A surface rich in methionine poses an awkward chemical problem, because its flexible thioether side chains offer neither a fixed shape nor strong hydrogen bonds. The site considered here, on the Sphingobium copper chaperone PCu(A)C, combined such methionines with histidines and an edge of more polar residues. All structures were predicted, and every effect on binding was inferred from those models rather than measured.

The target sequence was: MRSLLTTLLPAIGLIALTGCEKAPLYVDKATIRLSPNPETPSAGYFTVHGGSDPVTLRDVTSEAAIRVEMHDSVMKNGMMSMQRLDSVDIPAKSVVKFEPGGRHLMIWKVNPGIAATGKVTLTFIFSNGDRILVDAAVQKTGEAAPKDNGMGNMGNMTH

The starting binder, a 63-residue minibinder, was: RRRSRREAEEMAAMMELMKEEARDLLKKNGGNVRKALREFKKKFKKFMSDEDAELMFYALLAQ

The two are predicted to dock like this:
């Protein structure tokens, strides 16, 4: 996002106004761990970066899937449960993560032709009316979360 | 809902145990999801409902 990069072109004073006064709401690091079994759902992960105002993430959808649900894993009094989340609060300037072992998407029946392209578009729907489209990188189930391995050649550089 | 440090550590340990068991049950049953899930529900019945166990099984396998 441009807010951190704005700073040095004096001819572009408008960039300073844009970058300094409003932090953008955005989503990055979106991934889908594709289920190898058509009977089981895939998992989705991402990070939401809150803007200058608090919002609520109301829904995540995809035209490539039959159903997308937000879930969290919790343990209370020795009992485990999978809580469906109807919404997730995004405080101003916060970082809210969906990651393995915590909050996650359950994604049912991802279209195999679309998944084969290596990306699936997710639509993030927020309380302020924003709809943010993000391409989630498709990964194999059980693969470690990539630091640098979301790209075509997979391996890091051979040296 | 806040988790104490102790509850968080217990949860992480249980999640890891369940993940390995879910993978083992799927392998043991030759990839048969329905059979593996049935055994998973039985094994963890004291810790979660059948519905929660099914969702947990899927989430753990997708990791």
């Amino acid at each position: 996002m441009r807010s951190l990069l704005t700073t040095l072109l004096p001819a572009i004073g408008l960039i300073a106004l844009t970058g300094c006064e409003k932090a953008p709401l955005y989503v990055d690091k979106a991934t889908i761990r594709l289920s190898p079994n058509p009977e089981t759902p895939s998992a989705g992960y991402f990070t939401v970066h809150g803007g200058s105002d608090p919002v609520t993430l109301r829904d995540v959808t995809s035209e490539a899937a039959i159903r997308v649900e937000m879930h969290d894993s919790v343990m209370k009094n020795g009992m485990m449960s999978m809580q469906r989340l109807d919404s997730v609060d995004i405080p101003a300037k916060s970082v809210v993560k969906f990651e393995p072992g915590g909050r996650h998407l359950m994604i049912w029946k991802v279209n195999p032709g679309i998944a084969a392209t290596g990306k699936v578009t997710l639509t993030f729907i927020f309380s302020n009316g924003d709809r943010i489209l993000v391409d989630a990188a498709v990964q194999k189930t059980g693969e470690a979360a990539p630091k640098d391995n979301g790209m075509g050649n997979m391996g890091n550089m051979t040296h | 809902r806040r988790r104490s440090r102790r509850e968080a550590e217990e949860m992480a340990a249980m999640m890891e145990l369940m993940k390995e068991e879910a993978r083992d049950l799927l392998k043991k049953n030759g990839g048969n999801v329905r059979k593996a899930l049935r055994e998973f529900k039985k094994k963890f019945k004291k810790f979660m409902s059948d519905e929660d166990a099914e969702l947990m099984f899927y989430a753990l396998l997708a990791q």

Its first and third helices flanked the target's Met80, with the third running on past Met82, His104 and Met106 towards Arg33. Each mutant was compared with the working design, the best found up to that point.

The models read M15S+V33T as a probable large loss in affinity. The binder's Met15 had rested against target Ser73 and Met80, whereas serine only grazed Met80. Thr33, in the second helix, kept valine's contact with target Thr40 and added a hydrogen bond to Asn37, which apparently could not offset the lost nonpolar packing.

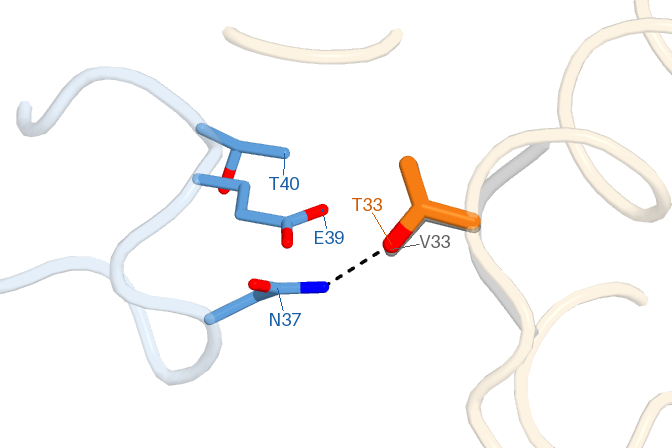
V33T beside target Asn37, Glu39 and Thr40, with the old side chain gray, the new one orange and target residues blue. Dashes in these pictures mark polar contacts in a single prediction; some don't hold up in repeat predictions, and the text doesn't count them.

The E7R+M11Q+D52A+L61Q mutant was predicted to be a far weaker binder than the working design. No reliable pose emerged. The binder's Met11 had covered target Ser73, Val74, Met75 and Met80, and Asp52 had met Ser81, while Glu7 and Leu61 contributed little contact. A polar amide in that greasy patch was one plausible cause.

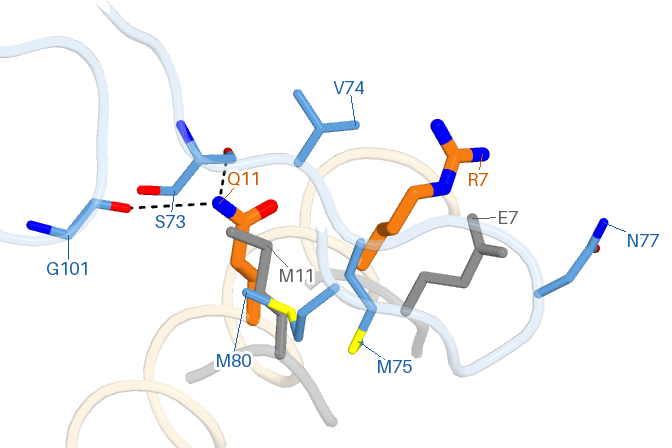
M11Q and E7R near target Ser73, Val74, Met75 and Met80.

With E10Q+Y58F, binding was expected to be much poorer. The binder's Tyr58, in the third helix, had touched target Thr40, Pro41, Met106 and Trp108; phenylalanine reached only the first two. Gln10 also gave up glutamate's faint contact with target Met75. These modest changes did not fully explain so large a drop.

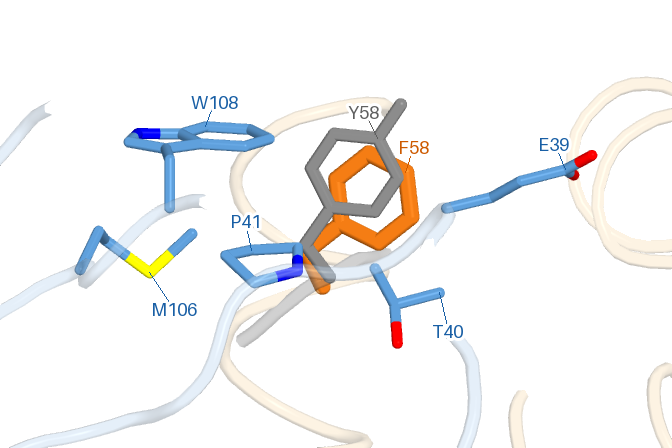
Y58F among target Thr40, Pro41, Met106 and Trp108.

All told, M11W+A62Q bound more weakly in the prediction. Trp11 covered the same patch as methionine, and Gln62 extended alanine's contact with target Ala43 to Ser35, Tyr45 and Thr141. However, the binder's Met15 and Met56 left target Met80, and its terminal backbone lost a hydrogen bond to Arg33, suggesting that the added bulk disturbed neighbouring contacts.

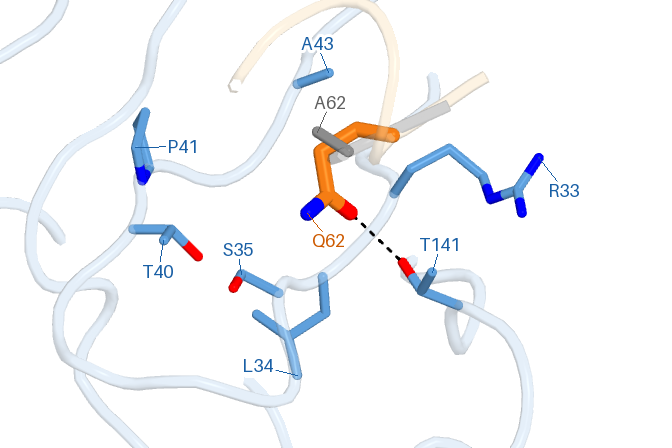
A62Q near target Ser35, Ala43 and Thr141.

For M56L+Q63E, the computed reading was a probable loss in affinity. Leu56 retained methionine's packing on target Met80 and Met82, and the binder's terminal Glu63 added a hydrogen bond to the backbone of target Gly101. The contacts did not account for the decline.

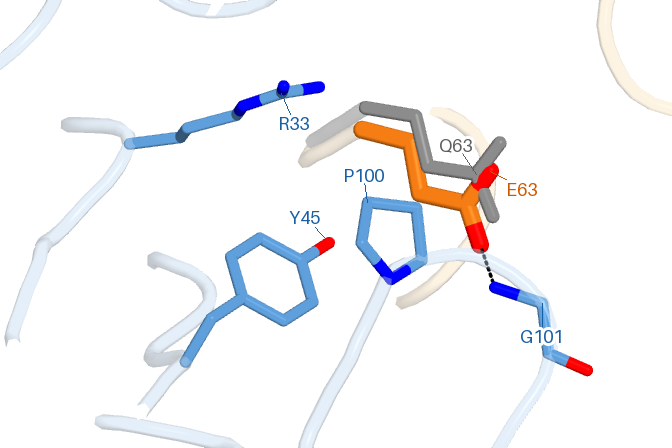
Q63E beside target Arg33, Pro100 and Gly101.

The Y58F+Q63E mutant was modelled as a weaker binder than the working design. Phe58 this time kept all of tyrosine's partners, while Glu63 gained the bond to target Gly101 but lost glutamine's backbone pairing with Gly142. Both Phe58 mutants had thus fared poorly, hinting that the hydroxyl mattered.

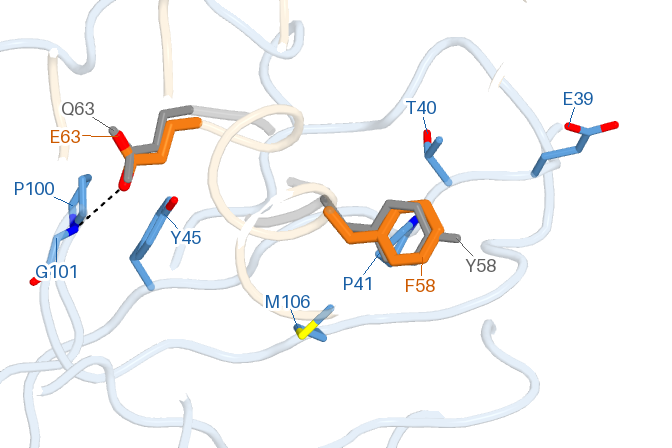
Q63E and Y58F with target Thr40, Pro41, Gly101 and Met106.

When L55M+Y58L was introduced, predicted binding was poorer. In the third helix, Met55 kept target Met82 but exchanged His71 for Met106 and Trp108, while Leu58 no longer reached Met106. The rearranged aliphatic packing seemed an inadequate substitute for the original leucine and aromatic ring.

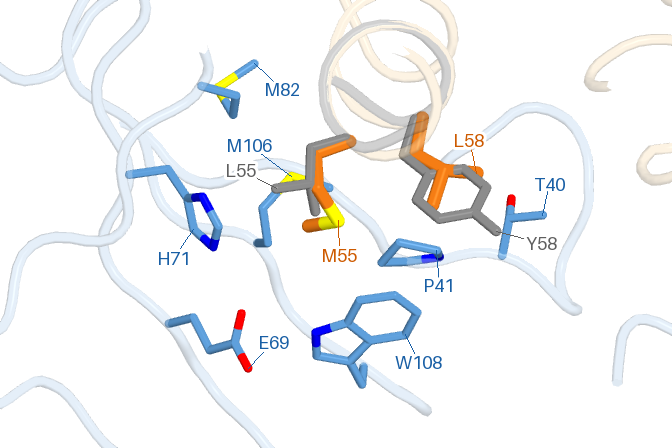
Y58L and L55M near target His71, Met82, Met106 and Trp108, with the old binder laid onto the new pose.

Overall, M56A+L61F was computed to bind far more weakly. The model could not place it with confidence. Alanine removed most of the binder side chain that had lain on target Met80 and Met82, probably leaving a gap, although a ring at position 61, previously just brushing target Thr141, might also have interfered.

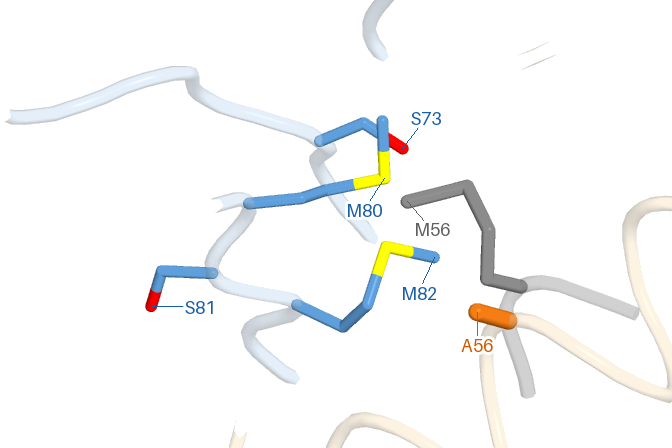
M56A facing target Met80 and Met82.

The prediction for L26P+M56P+A59P+L61I was a probable steep fall in affinity. It yielded no dependable complex. Proline lacks the amide hydrogen that sustains a helix, and here it entered the first helix and replaced third-helix residues facing target Met80, Met82 and His104. A distorted fold was the likely consequence.

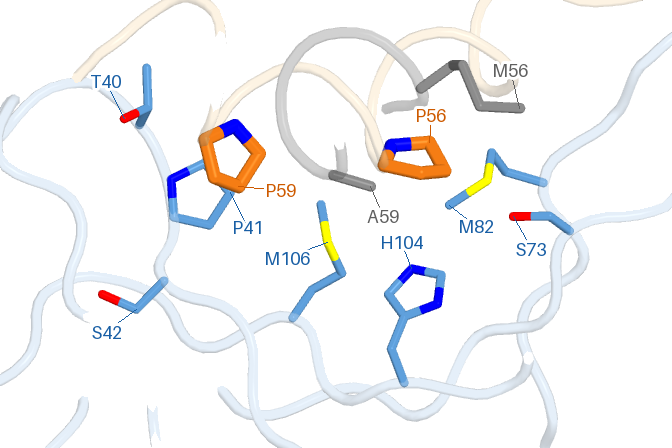
M56P and A59P near target Met82, His104 and Met106, with the mutant laid onto the earlier design's pose.

The R1G+M11V+L55N+A59V mutant was expected to be a much weaker binder than the working design. Its position on the target was unresolved. Valine shortened the binder's reach from position 11 towards target Met75 and Met80, and Asn55 put a polar group where leucine had met His71 and Met82. Neither could be separated from the changes at binder positions 1 and 59.

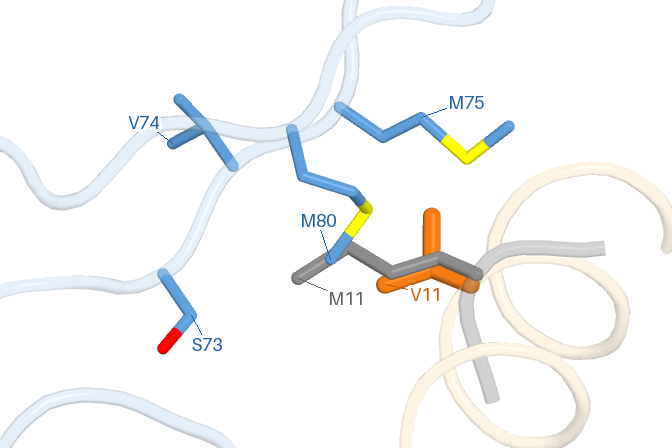
M11V near target Ser73, Val74, Met75 and Met80, with the mutant laid onto the earlier design's pose.

With V33I+F47Y+M48A+Q63E, binding was predicted to be comparable, and the starting sequence remained the working design. Ile33 added target Asn37, Glu63 bonded to Gly101, and Tyr47 preserved a backbone hydrogen bond with Met80. Conversely, the binder's Ala48 scarcely reached Met80 and its Met18 withdrew, so gains and losses may have cancelled.

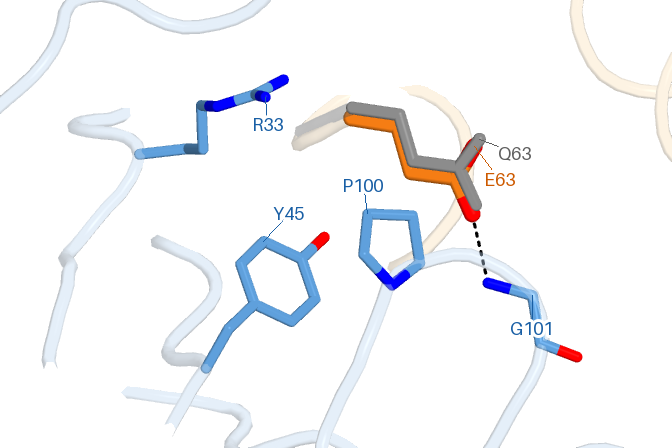
Q63E with target Arg33, Tyr45, Pro100 and Gly101.

On balance, F47Y+M56F bound more strongly in the models and became the working design. Phe56 kept target Met80 and Met82 and spread onto Ser73 and Ser81, although the binder's Met18 lost Met80. Aromatic rings pack well against methionine sulfur, making this the likelier source of the gain, but Tyr47, with its unchanged backbone bond, was not tested alone.

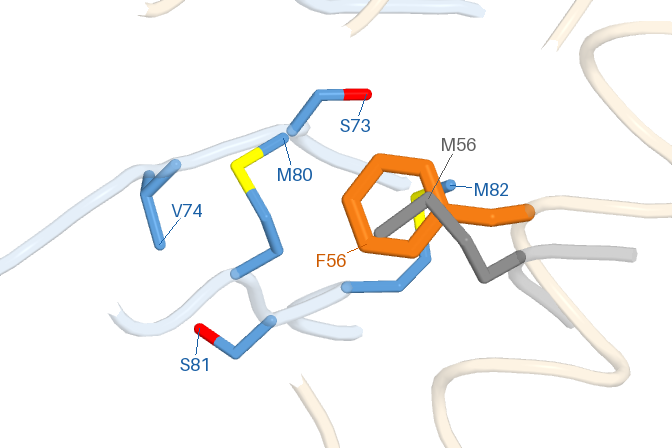
M56F against target Ser73, Met80, Ser81 and Met82.

The models read R1N+M11F+M48A+Q63E as a probable gain in affinity, and it was carried forward. Phe11 set a rigid ring on methionine's former patch, target Ser73 to Met75 and Met80. The binder's Met18 returned to Met80 as Ala48 receded, Glu63 bonded to target Gly101, and Asn1 made no lasting contact. Ring packing may have helped, though no mutation was isolated.

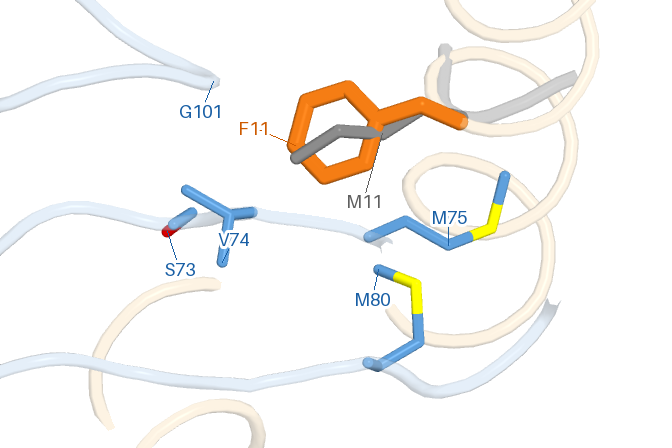
M11F against target Ser73, Val74, Met75 and Met80.

The E10M+V33I+A59V+A62L mutant was predicted to be a stronger binder than the working design, which it replaced. Met10 settled onto target Met75, and Ile33 traded Glu39 for Asn37 while keeping Thr40. Val59 reached beyond target His104 to Met82 and Met106, and Leu62 beyond Ala43 to Ser35 and Ser42, with a backbone bond to Arg33. The binder's Glu63 also engaged target Tyr45. Together, the larger nonpolar side chains appeared to fill unused space.

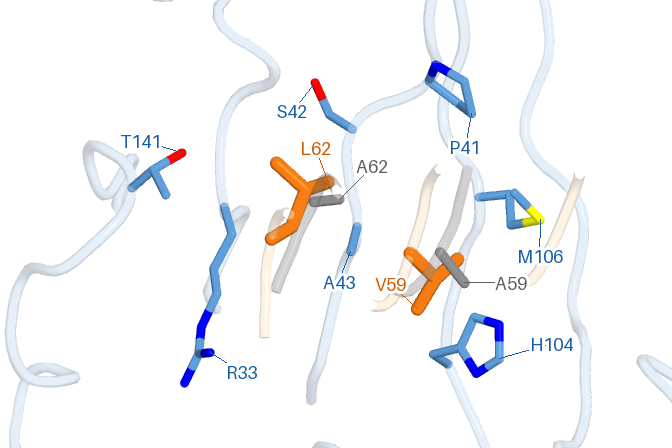
A62L and A59V near target Ser42, Ala43, His104 and Met106.

Once E7D+D52V was made, expected binding was far poorer. The binder's Asp52 had by now formed hydrogen bonds to target Ser81 and the Met82 backbone; valine still touched Ser81 but could make neither bond. Since Asp7 lost only a glancing contact with target Met75, the missing carboxylate at position 52 was the more probable cause.

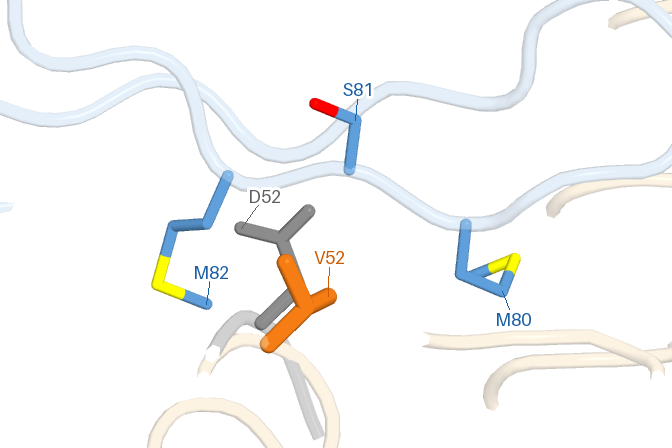
D52V beside target Met80, Ser81 and Met82.

Taken together, I33V+A48S+F56Y+E63R bound far more weakly by prediction. No convincing pose was found. Arg63 reversed the charge of a binder residue lying by target Arg33 and bonded to Tyr45 and Gly101, while Tyr56 brought a hydroxyl to the methionine patch. Either seemed more disruptive than the smaller changes at binder positions 33 and 48.

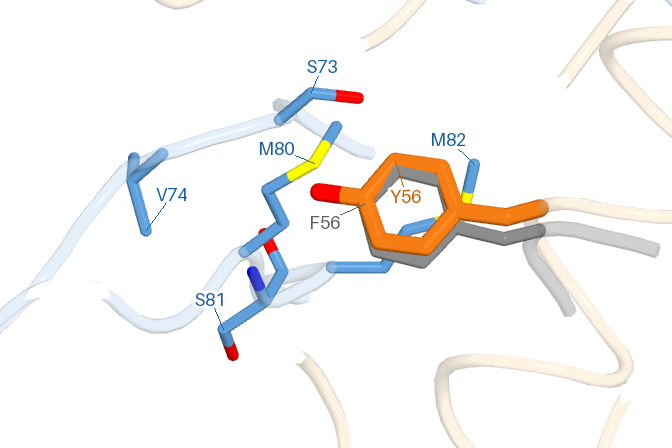
F56Y near target Ser73, Met80, Ser81 and Met82.

For L55V+E63Q, the computed reading was a probable large loss in affinity. The binder shifted, and Gln63 kept only target Pro100, losing the hydrogen bonds to Arg33, Tyr45 and Gly101. Val55 retained target Met82 and Met106 and added Pro41, but the binder's Asp52 lost its bond to Met82. Glutamate may have become an anchor in this setting, though the shorter valine could also have moved the helix.

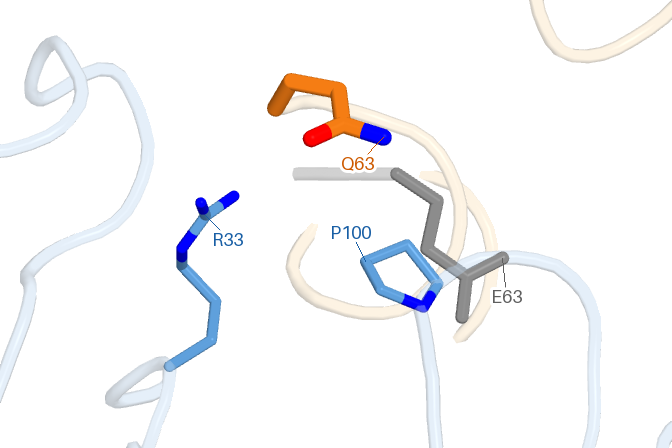
E63Q beside target Arg33 and Pro100, with the old binder laid onto the new pose.

The best design therefore carried R1N+E10M+M11F+V33I+F47Y+M48A+M56F+A59V+A62L+Q63E. It had a confidently modelled interface and was predicted to bind far better than the starting binder.

Its sequence was: NRRSRREAEMFAAMMELMKEEARDLLKKNGGNIRKALREFKKKFKKYASDEDAELFFYVLLLE

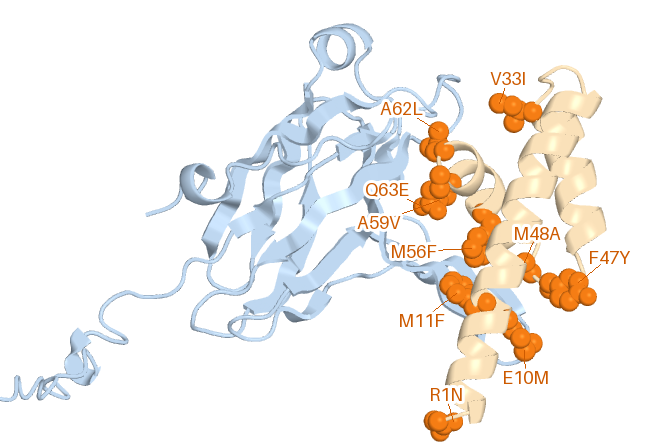
The final complex, with the target pale blue, the binder pale orange and side chains that differ from the start as orange spheres.

The predictions favored nonpolar cover over the target's methionines: phenylalanine at binder positions 11 and 56, methionine at 10, 14, 15 and 18, and Leu55 and Val59 over target Met82 and Met106. Along the edge, they favored binder Ile33 and Tyr58 against target Thr40, and Leu62 against Ala43. Polar groups suited particular partners, with binder Asp52 at target Ser81 and Met82, and Glu63 at Tyr45 and Gly101, although Glu63 did not bring a gain in every combination. Because mutations always came in groups, these assignments remained inferences. The models disfavored mutants with small or polar residues at binder positions 11, 15, 55 or 56, prolines in the helices, replacement of Tyr58 or Asp52, or a positive side chain beside the target's Arg33.